Scientist: The target is the bacterial sulfur reduction protein DsrE, or possibly one domain of it: MLNDQKKLGLMVSVSPDKPGFAQALTQAEKALANGDKVYLYCIDDAVEGLSDSRLIKLKSNGLNLFGCAYSVRQRKLPLNDSAIFTGLSVLSDIMADTDRFESFN

The starting binder is a nanobody: EVQLVESGGGLVQPGGSLTLSCAASGFTGRIDFMAWYRQAPGKKRELVAGITDDDEPLYADSVKGRFTISRDNAKNSVYLQMNSLRAEDTAVYYCAAFSVLRGSTLDGTGYWGQGTLVTVSS

The predicted pose of the binder on its target:
């Protein structure tokens, strides 16, 4: 419960083969190991990584994973249940409700 | 108490049309994504169509051009217009609603209706 748990928000906009994607996952893994709540929002090319095995493993460890519905539709990606699909209002909420927010472009 | 109530299922001939409706009650705050999932016997549940609070729709490839999703935020309701129905569309259709920020916490879990059966049979 407790409102003293730290919250980390991460936005990723690059495809899974780019350094920024791996850097975001490293931050997520570190924060999860520290007991933080972690919210990762994939937008633009990063939605290609919603089925990435590294993200799926992090989700099994407690990562809250979101995907931009518009970016998924534009890229005609197969749907799966790995993430909650949302618009930009959720990204705004993550930015507002977390103790630290970082973007990886 | 959060409740989702589906309606509109039934038996229809191939090529026919149905409209599914789902009303959500008991939410405080914004419902960020409302969606229809379906589950045919022996298959896993799959996302069919969803729509964000700012009206961005998302469709499975198998239903694009045949199904149209819409929502009424004032009523917290979502609708699925299903046209050109095929036998493979036969399934139990579930309404789901997702609210990321509920109270003072981010909540990534969804709320689900009990489902409505759609049967497409010649």
């Amino acid at each position: 419960m407790l409102n003293d748990q730290k919250k980390l928000g991460l936005m990723v906009s690059v495809s899974p083969d780019k350094p920024g994607f791996a850097q975001a996952l490293t931050q997520a893994e570190k924060a999860l190991a520290n007991g933080d709540k972690v919210y990762l929002y994939c937008i633009d090319d990063a939605v290609e990584g919603l089925s990435d095995s590294r993200l799926i493993k992090l989700k099994s460890n407690g990562l809250n994973l979101f995907g931009c519905a518009y970016s998924v539709r534009q890229r005609k990606l197969p749907l799966n249940d790995s993430a909650i699909f949302t618009g930009l209002s959720v990204l705004s909420d993550i930015m507002a409700d977390t103790d630290r927010f970082e973007s990886f472009n | 108490e959060v409740q989702l109530v589906e309606s509109g299922g039934g038996l229809v001939q191939p090529g026919g049309s149905l409209t599914l409706s789902c009303a959500a009650s008991g939410f405080t705050g914004r419902i960020d994504f409302m969606a229809w999932y379906r589950q045919a016997p022996g298959k896993k549940r799959e996302l069919v169509a969803g729509i964000t609070d700012d009206d961005e729709p998302l469709y499975a490839d198998s239903v694009k051009g045949r199904f149209t999703i819409s929502r009424d935020n004032a009523k917290n309701s979502v609708y699925l217009q299903m046209n050109s129905l095929r036998a493979e569309d036969t399934a139990v259709y579930y309404c789901a609603a997702f609210s990321v920020l509920r109270g003072s916490t981010l909540d990534g879990t969804g709320y689900w209706g009990q489902g409505t059966l759609v049967t497409v049979s010649s």

Where do they meet?

Colleague: The target offers hydrophobic side chains, including F66, L79, I84, F85 and V90, along with basic R73 and acidic D93 and D97. All structures and binding effects here are computed, not measured. Numbering runs sequentially along each chain. Mutations are always in the binder, and the residues they touch are the target's.

Scientist: In CDR1, R30 touches S89 and forms a salt bridge with D93. What does R to Y at position 30 do?

Colleague: The design ranks lower. Tyrosine finds no lasting contact. The binder's R102 takes up a bridge to D93, apparently without making up the loss.

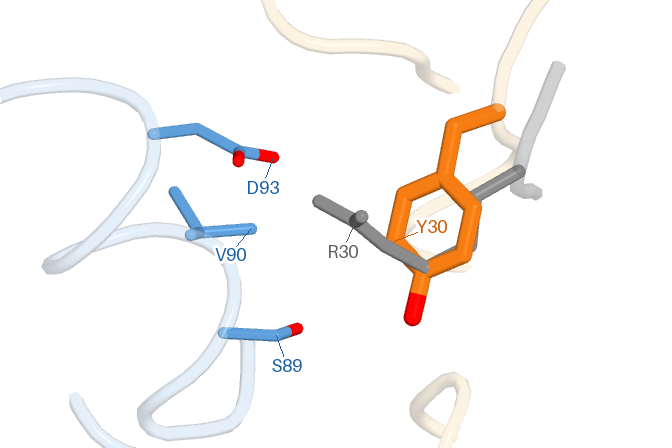
R to Y at position 30 near S89, V90 and D93, with the old side chain gray, the new one orange and target residues blue. Here and below, any dashes link polar atoms that lie close in one sampled model; the text follows the consensus of the predictions, so the two can differ.

Scientist: What about L to W at position 58 and V to L at position 100? L58 lies against V72, R73, L79 and F85, and V100 against F66 and V90.

Colleague: Computed binding goes down sharply. Tryptophan reaches P78 but loses V72 and F85, while leucine adds Y39. Position 58 may lack room for the ring, though either mutation could be responsible.

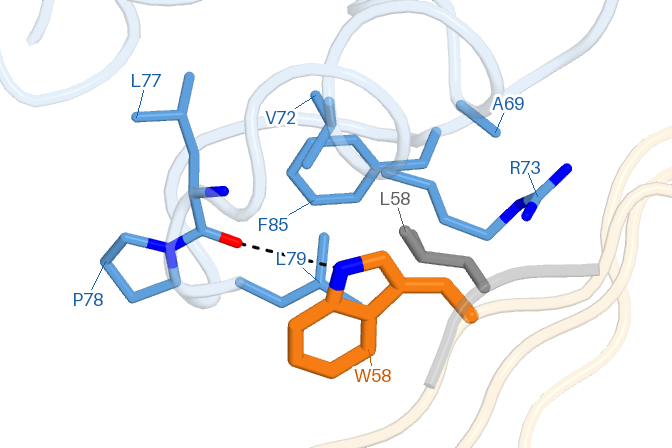
L to W at position 58, with target residues including V72, R73, P78 and F85.

Scientist: And F to M at position 33 with F to G at position 98? These rings touch F85 and I84, respectively.

Colleague: The pair is disfavored by the calculation. Methionine only grazes F85 and glycine loses I84, probably leaving less hydrophobic surface buried.

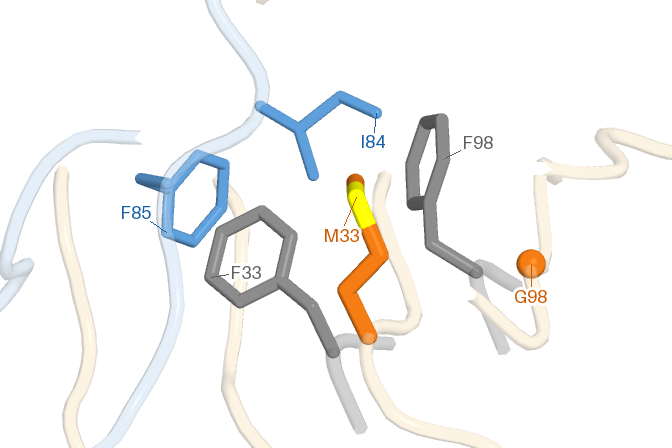
F to M at position 33 and F to G at position 98, beside I84 and F85.

Scientist: How does R to H at position 30 fare opposite S89 and D93?

Colleague: It is predicted to diminish binding. Histidine holds neither contact, plausibly because it is shorter and mostly uncharged.

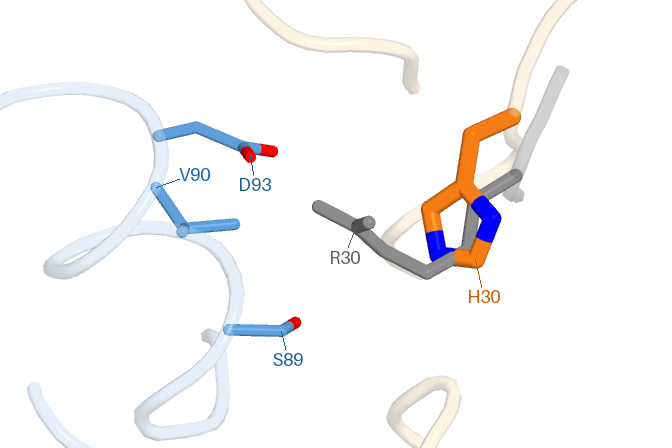
R to H at position 30, near S89, V90 and D93.

Scientist: Suppose R to Y at position 30, by S89 and D93, comes with V to Y at position 100, by F66 and V90?

Colleague: That ranks lower. Y100 keeps valine's partners, while Y30 has none. Losing arginine could suffice to explain it.

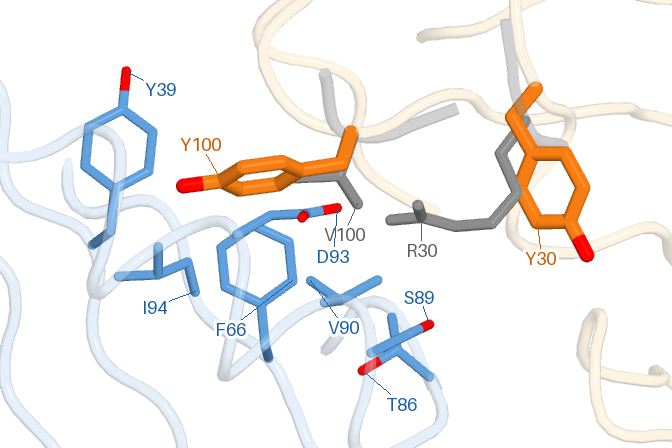
V to Y at position 100 and R to Y at position 30, with F66, S89, V90 and D93.

Scientist: What of R to K at position 30 with E to K at position 56? R30 bridges to D93, while E56 touches A69 and Y70 and bridges to R73.

Colleague: Computed binding goes down. K30 hydrogen-bonds to S89 and K56 merely brushes R73. Both salt bridges are gone, so positive charge alone seems unable to replace the arginine.

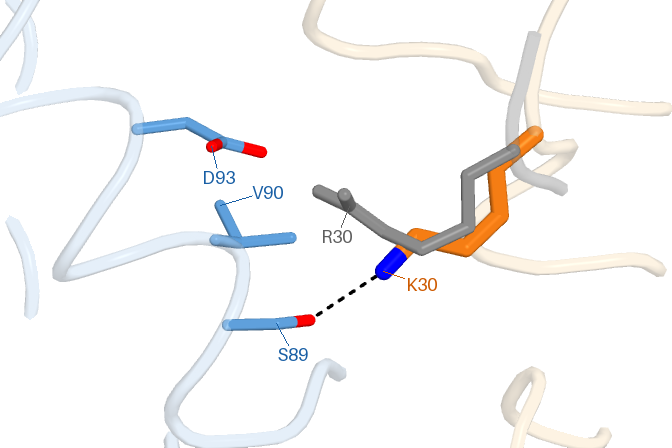
R to K at position 30, near S89, V90 and D93.

Scientist: T52 rests on T86, and V100 on F66 and V90. What follows from T to M at position 52 and V to L at position 100?

Colleague: The design ranks far lower. The binder shifts, putting methionine against A69 and Y70 and leaving leucine just within reach of D93. Its D32 gains backbone hydrogen bonds, but its R30 loses the salt bridge. Added bulk may force the move.

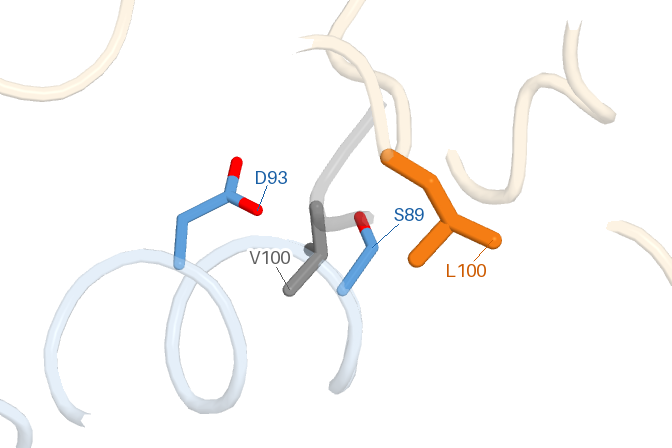
V to L at position 100 near S89 and D93, with the old binder laid onto the new pose.

Scientist: Both R30 and L101 contact D93. How about R to S at position 30 with L to P at position 101?

Colleague: The calculation strongly disfavors it. Neither new residue holds the target, although the binder's D107 gains a bridge to K37. Proline may also distort CDR3.

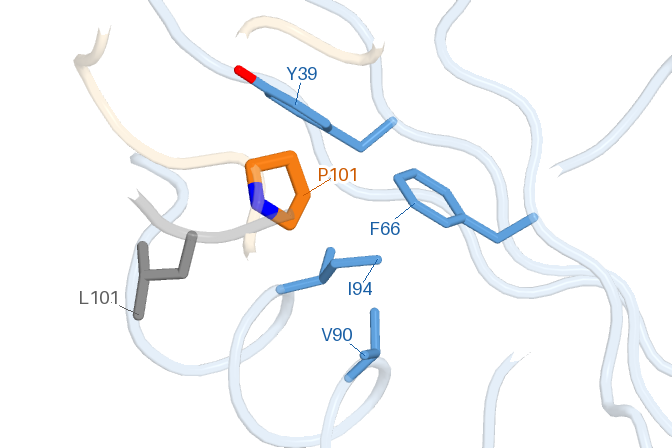
L to P at position 101 with Y39, F66, V90 and I94, the old binder overlaid on the new pose.

Scientist: And E to T at position 56 with L to K at position 101? The glutamate meets A69, Y70 and R73, and the leucine meets D93.

Colleague: This ranks higher and becomes the best design so far. Threonine keeps A69 but gives up the R73 bridge, while lysine still touches D93 and adds a bridge to D97. Matching that acidic patch plausibly helps, though neither mutation is isolated.

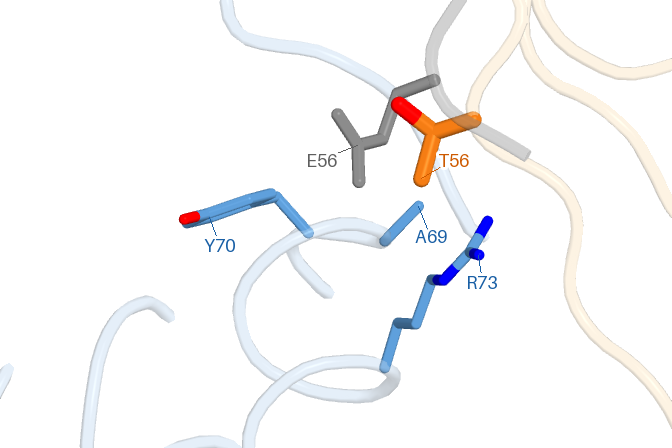
E to T at position 56, beside A69, Y70 and R73.

Scientist: On that background, what about F to Y at position 98 and G to A at position 110? F98 touches I84, and G110 has no stable partner.

Colleague: Computed binding goes up, and both are kept. Tyrosine spans F66 and I84, while alanine stays off the target. Broader packing or a stiffer loop could account for the gain.

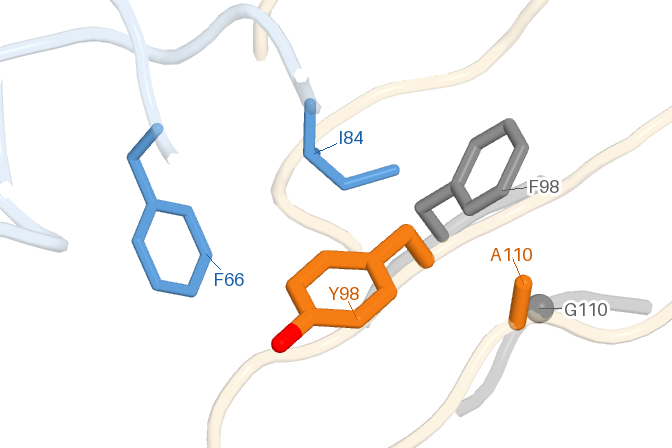
F to Y at position 98 and G to A at position 110, with F66 and I84.

Scientist: What does T to S at position 52 do, next to T86?

Colleague: It is predicted to boost binding and is carried forward. Serine retains T86. In the binder's framework, Y37 gains a hydrogen bond to D81 and L47 reaches N80. Removing a methyl group may let the nanobody settle closer.

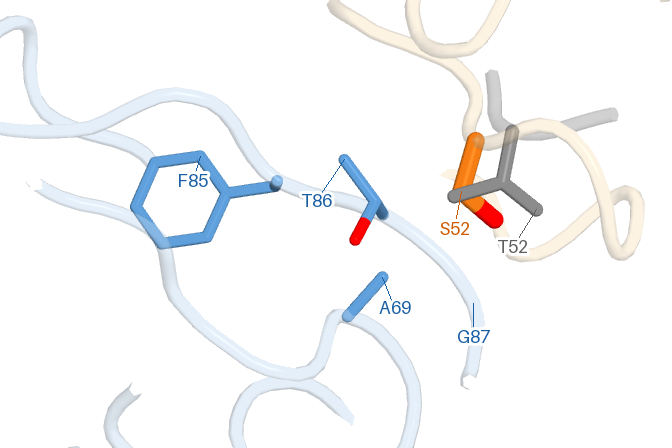
T to S at position 52, with A69, F85, T86 and G87.

Scientist: Consider P to A at position 57 with S to G at position 104. Proline meets R73 through packing and a backbone hydrogen bond, and serine skims D97.

Colleague: The ranking is about unchanged, so neither is kept. Alanine only grazes R73 and glycine has no partner. The contacts don't explain why this costs so little.

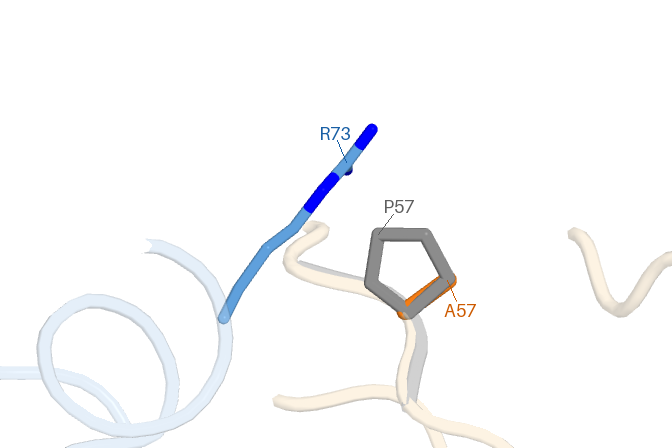
P to A at position 57, beside R73.

Scientist: And S to N at position 52, where serine sits against T86?

Colleague: It ranks below the best design so far. Asparagine adds A69 and a hydrogen bond to the T86 backbone, but the framework contacts that came with serine disappear. Small size seems to matter more here than extra local bonds.

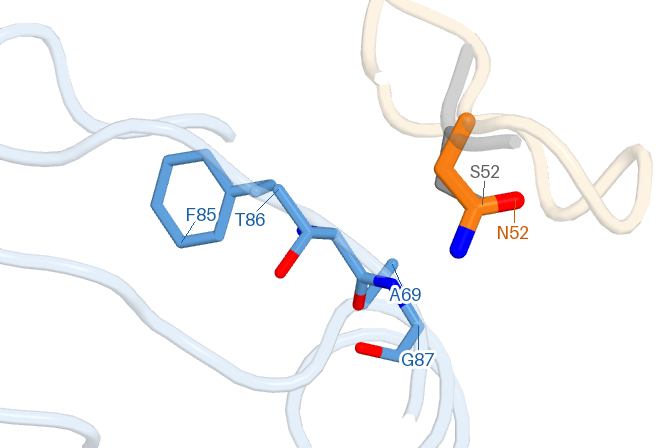
S to N at position 52, with A69, F85, T86 and G87.

Scientist: What about R to E at position 30 and F to K at position 33? R30 pairs with D93, and F33 now covers I84 and F85.

Colleague: Computed binding falls steeply. No reliable pose emerges, so the new contacts are unknown. An acid facing D93 and a charge on hydrophobic surface could both hurt.

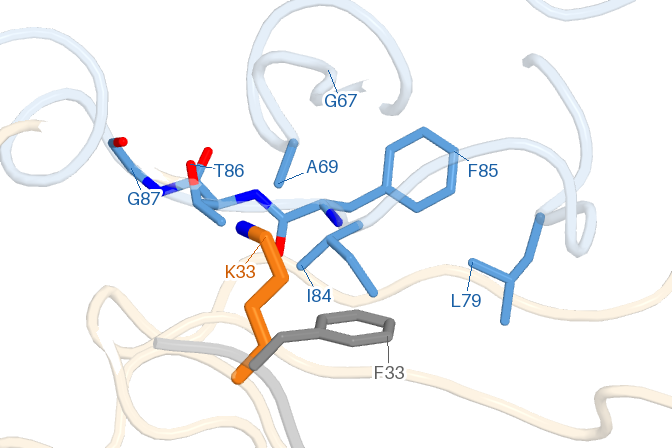
F to K at position 33 near I84 and F85, with the variant laid onto the earlier pose.

Scientist: D53 hydrogen-bonds to the G87 backbone, and Y98 covers F66 and I84. How do D to N at position 53 and Y to I at position 98 fare?

Colleague: They are disfavored by the calculation. Asparagine keeps its bond and adds one to S89, but isoleucine loses F66, and the binder's F33 loses I84. Reduced aromatic packing may outweigh the new bonding.

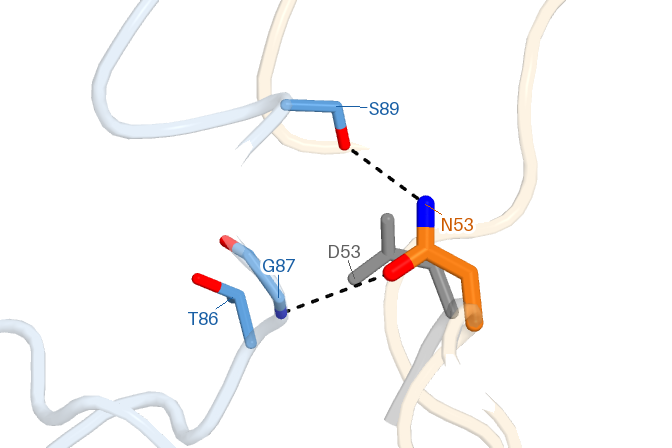
D to N at position 53, with T86, G87 and S89.

Scientist: And D to T at position 53 with P to Y at position 57, where the old residues bond to G87 and R73?

Colleague: That design ranks much lower. Threonine bonds to S89 instead, tyrosine hardly reaches R73, and the framework's hydrogen bond to D81 goes. CDR2 may sit less well.

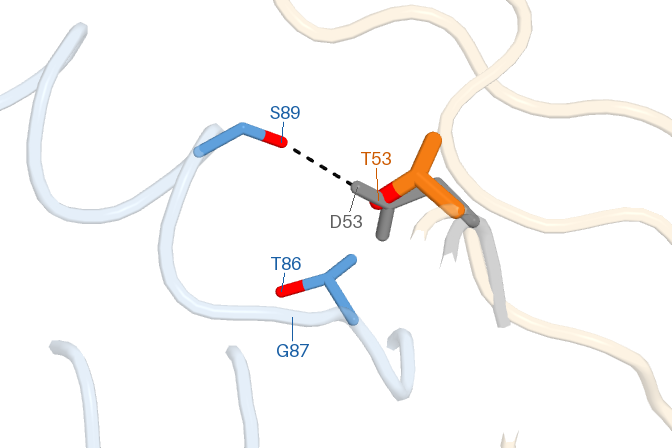
D to T at position 53, with T86, G87 and S89.

Scientist: What of F to E at position 33 with L to H at position 106? F33 covers I84 and F85, while L106 touches Y39, D93 and D97, its backbone bonding to Y39.

Colleague: They are predicted to diminish binding greatly, and the binder cannot be placed with confidence. Making two hydrophobic contact residues polar is a likely cause.

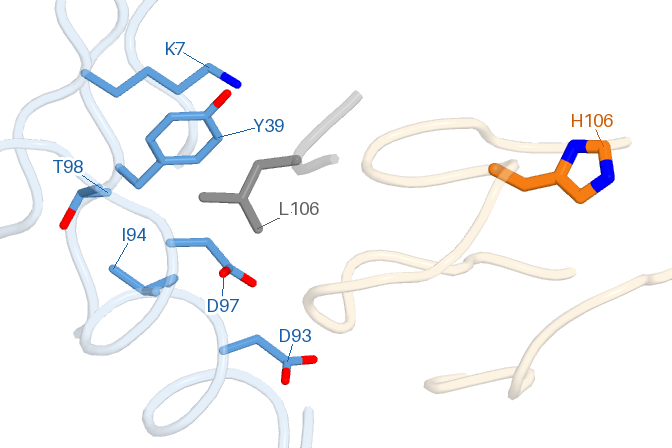
L to H at position 106 near Y39, D93 and D97, with the variant overlaid on the earlier pose.

Scientist: How about D to Y at position 53 and L to Y at position 58? D53 bonds to G87, and L58 nestles among A69, V72, R73, L79 and F85.

Colleague: Computed binding drops a long way. Y53 has no lasting contact, Y58 loses V72 and R73, and framework contacts with N80 and D81 are lost. The rings may be too bulky.

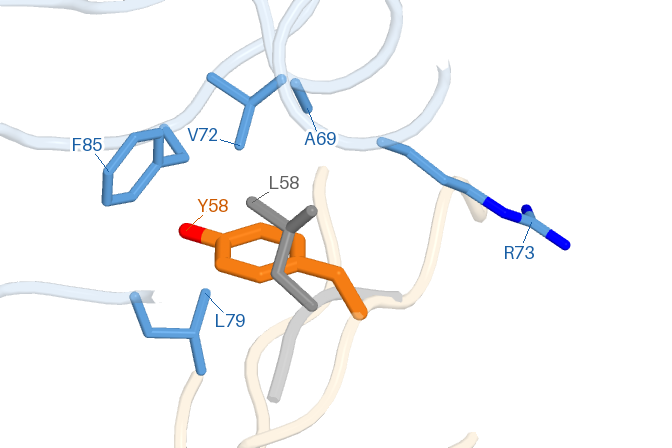
L to Y at position 58, among A69, V72, R73, L79 and F85.

Scientist: What does F to M at position 33 do alone, over I84 and F85?

Colleague: It ranks about level, and phenylalanine stays. Methionine keeps both contacts, so a hydrophobic chain seems sufficient. This hints that glycine at position 98 caused the earlier pair's decline, although the background differs.

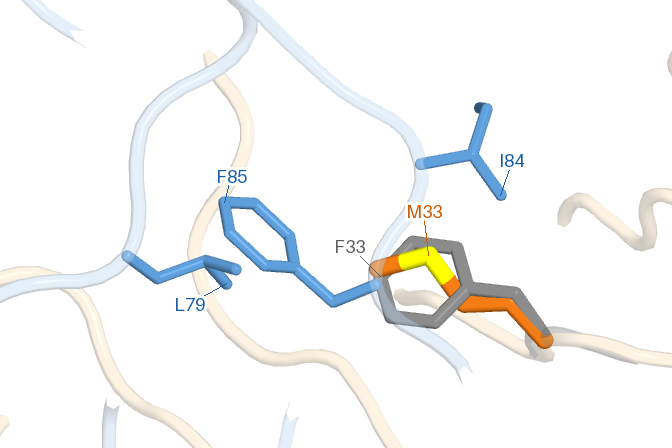
F to M at position 33, with L79, I84 and F85.

Scientist: Which design is best overall?

Colleague: It combines T to S at position 52, E to T at position 56, F to Y at position 98, L to K at position 101 and G to A at position 110. It ranks far above the start, with a confidently predicted interface: EVQLVESGGGLVQPGGSLTLSCAASGFTGRIDFMAWYRQAPGKKRELVAGISDDDTPLYADSVKGRFTISRDNAKNSVYLQMNSLRAEDTAVYYCAAYSVKRGSTLDGTAYWGQGTLVTVSS

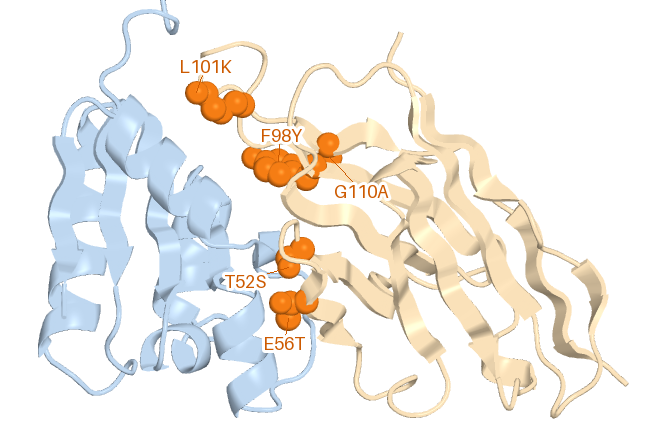
The final complex, with the target pale blue, the binder pale orange and side chains that differ from the start as orange spheres.

Scientist: So what does this target want from a binder?

Colleague: The predictions favor well-fitted hydrophobic side chains: phenylalanine or methionine at position 33 over I84 and F85, leucine at 58 among V72, L79 and F85, an aromatic ring at 98 by F66 and I84, valine at 100 by V90, and leucine at 106 by Y39. For the acidic patch, they favor arginine at 30 facing D93 and lysine at 101 facing D97. In CDR2, they favor a small serine at 52, which seems to let the framework reach N80 and D81, and aspartate is retained at 53 against the G87 backbone.

They disfavor replacing the arginine at 30 or enlarging position 52. Charge at 33, proline at 101, histidine at 106 and extra bulk at 53, 58 or 100 also look worth avoiding, though that evidence comes only from paired mutations.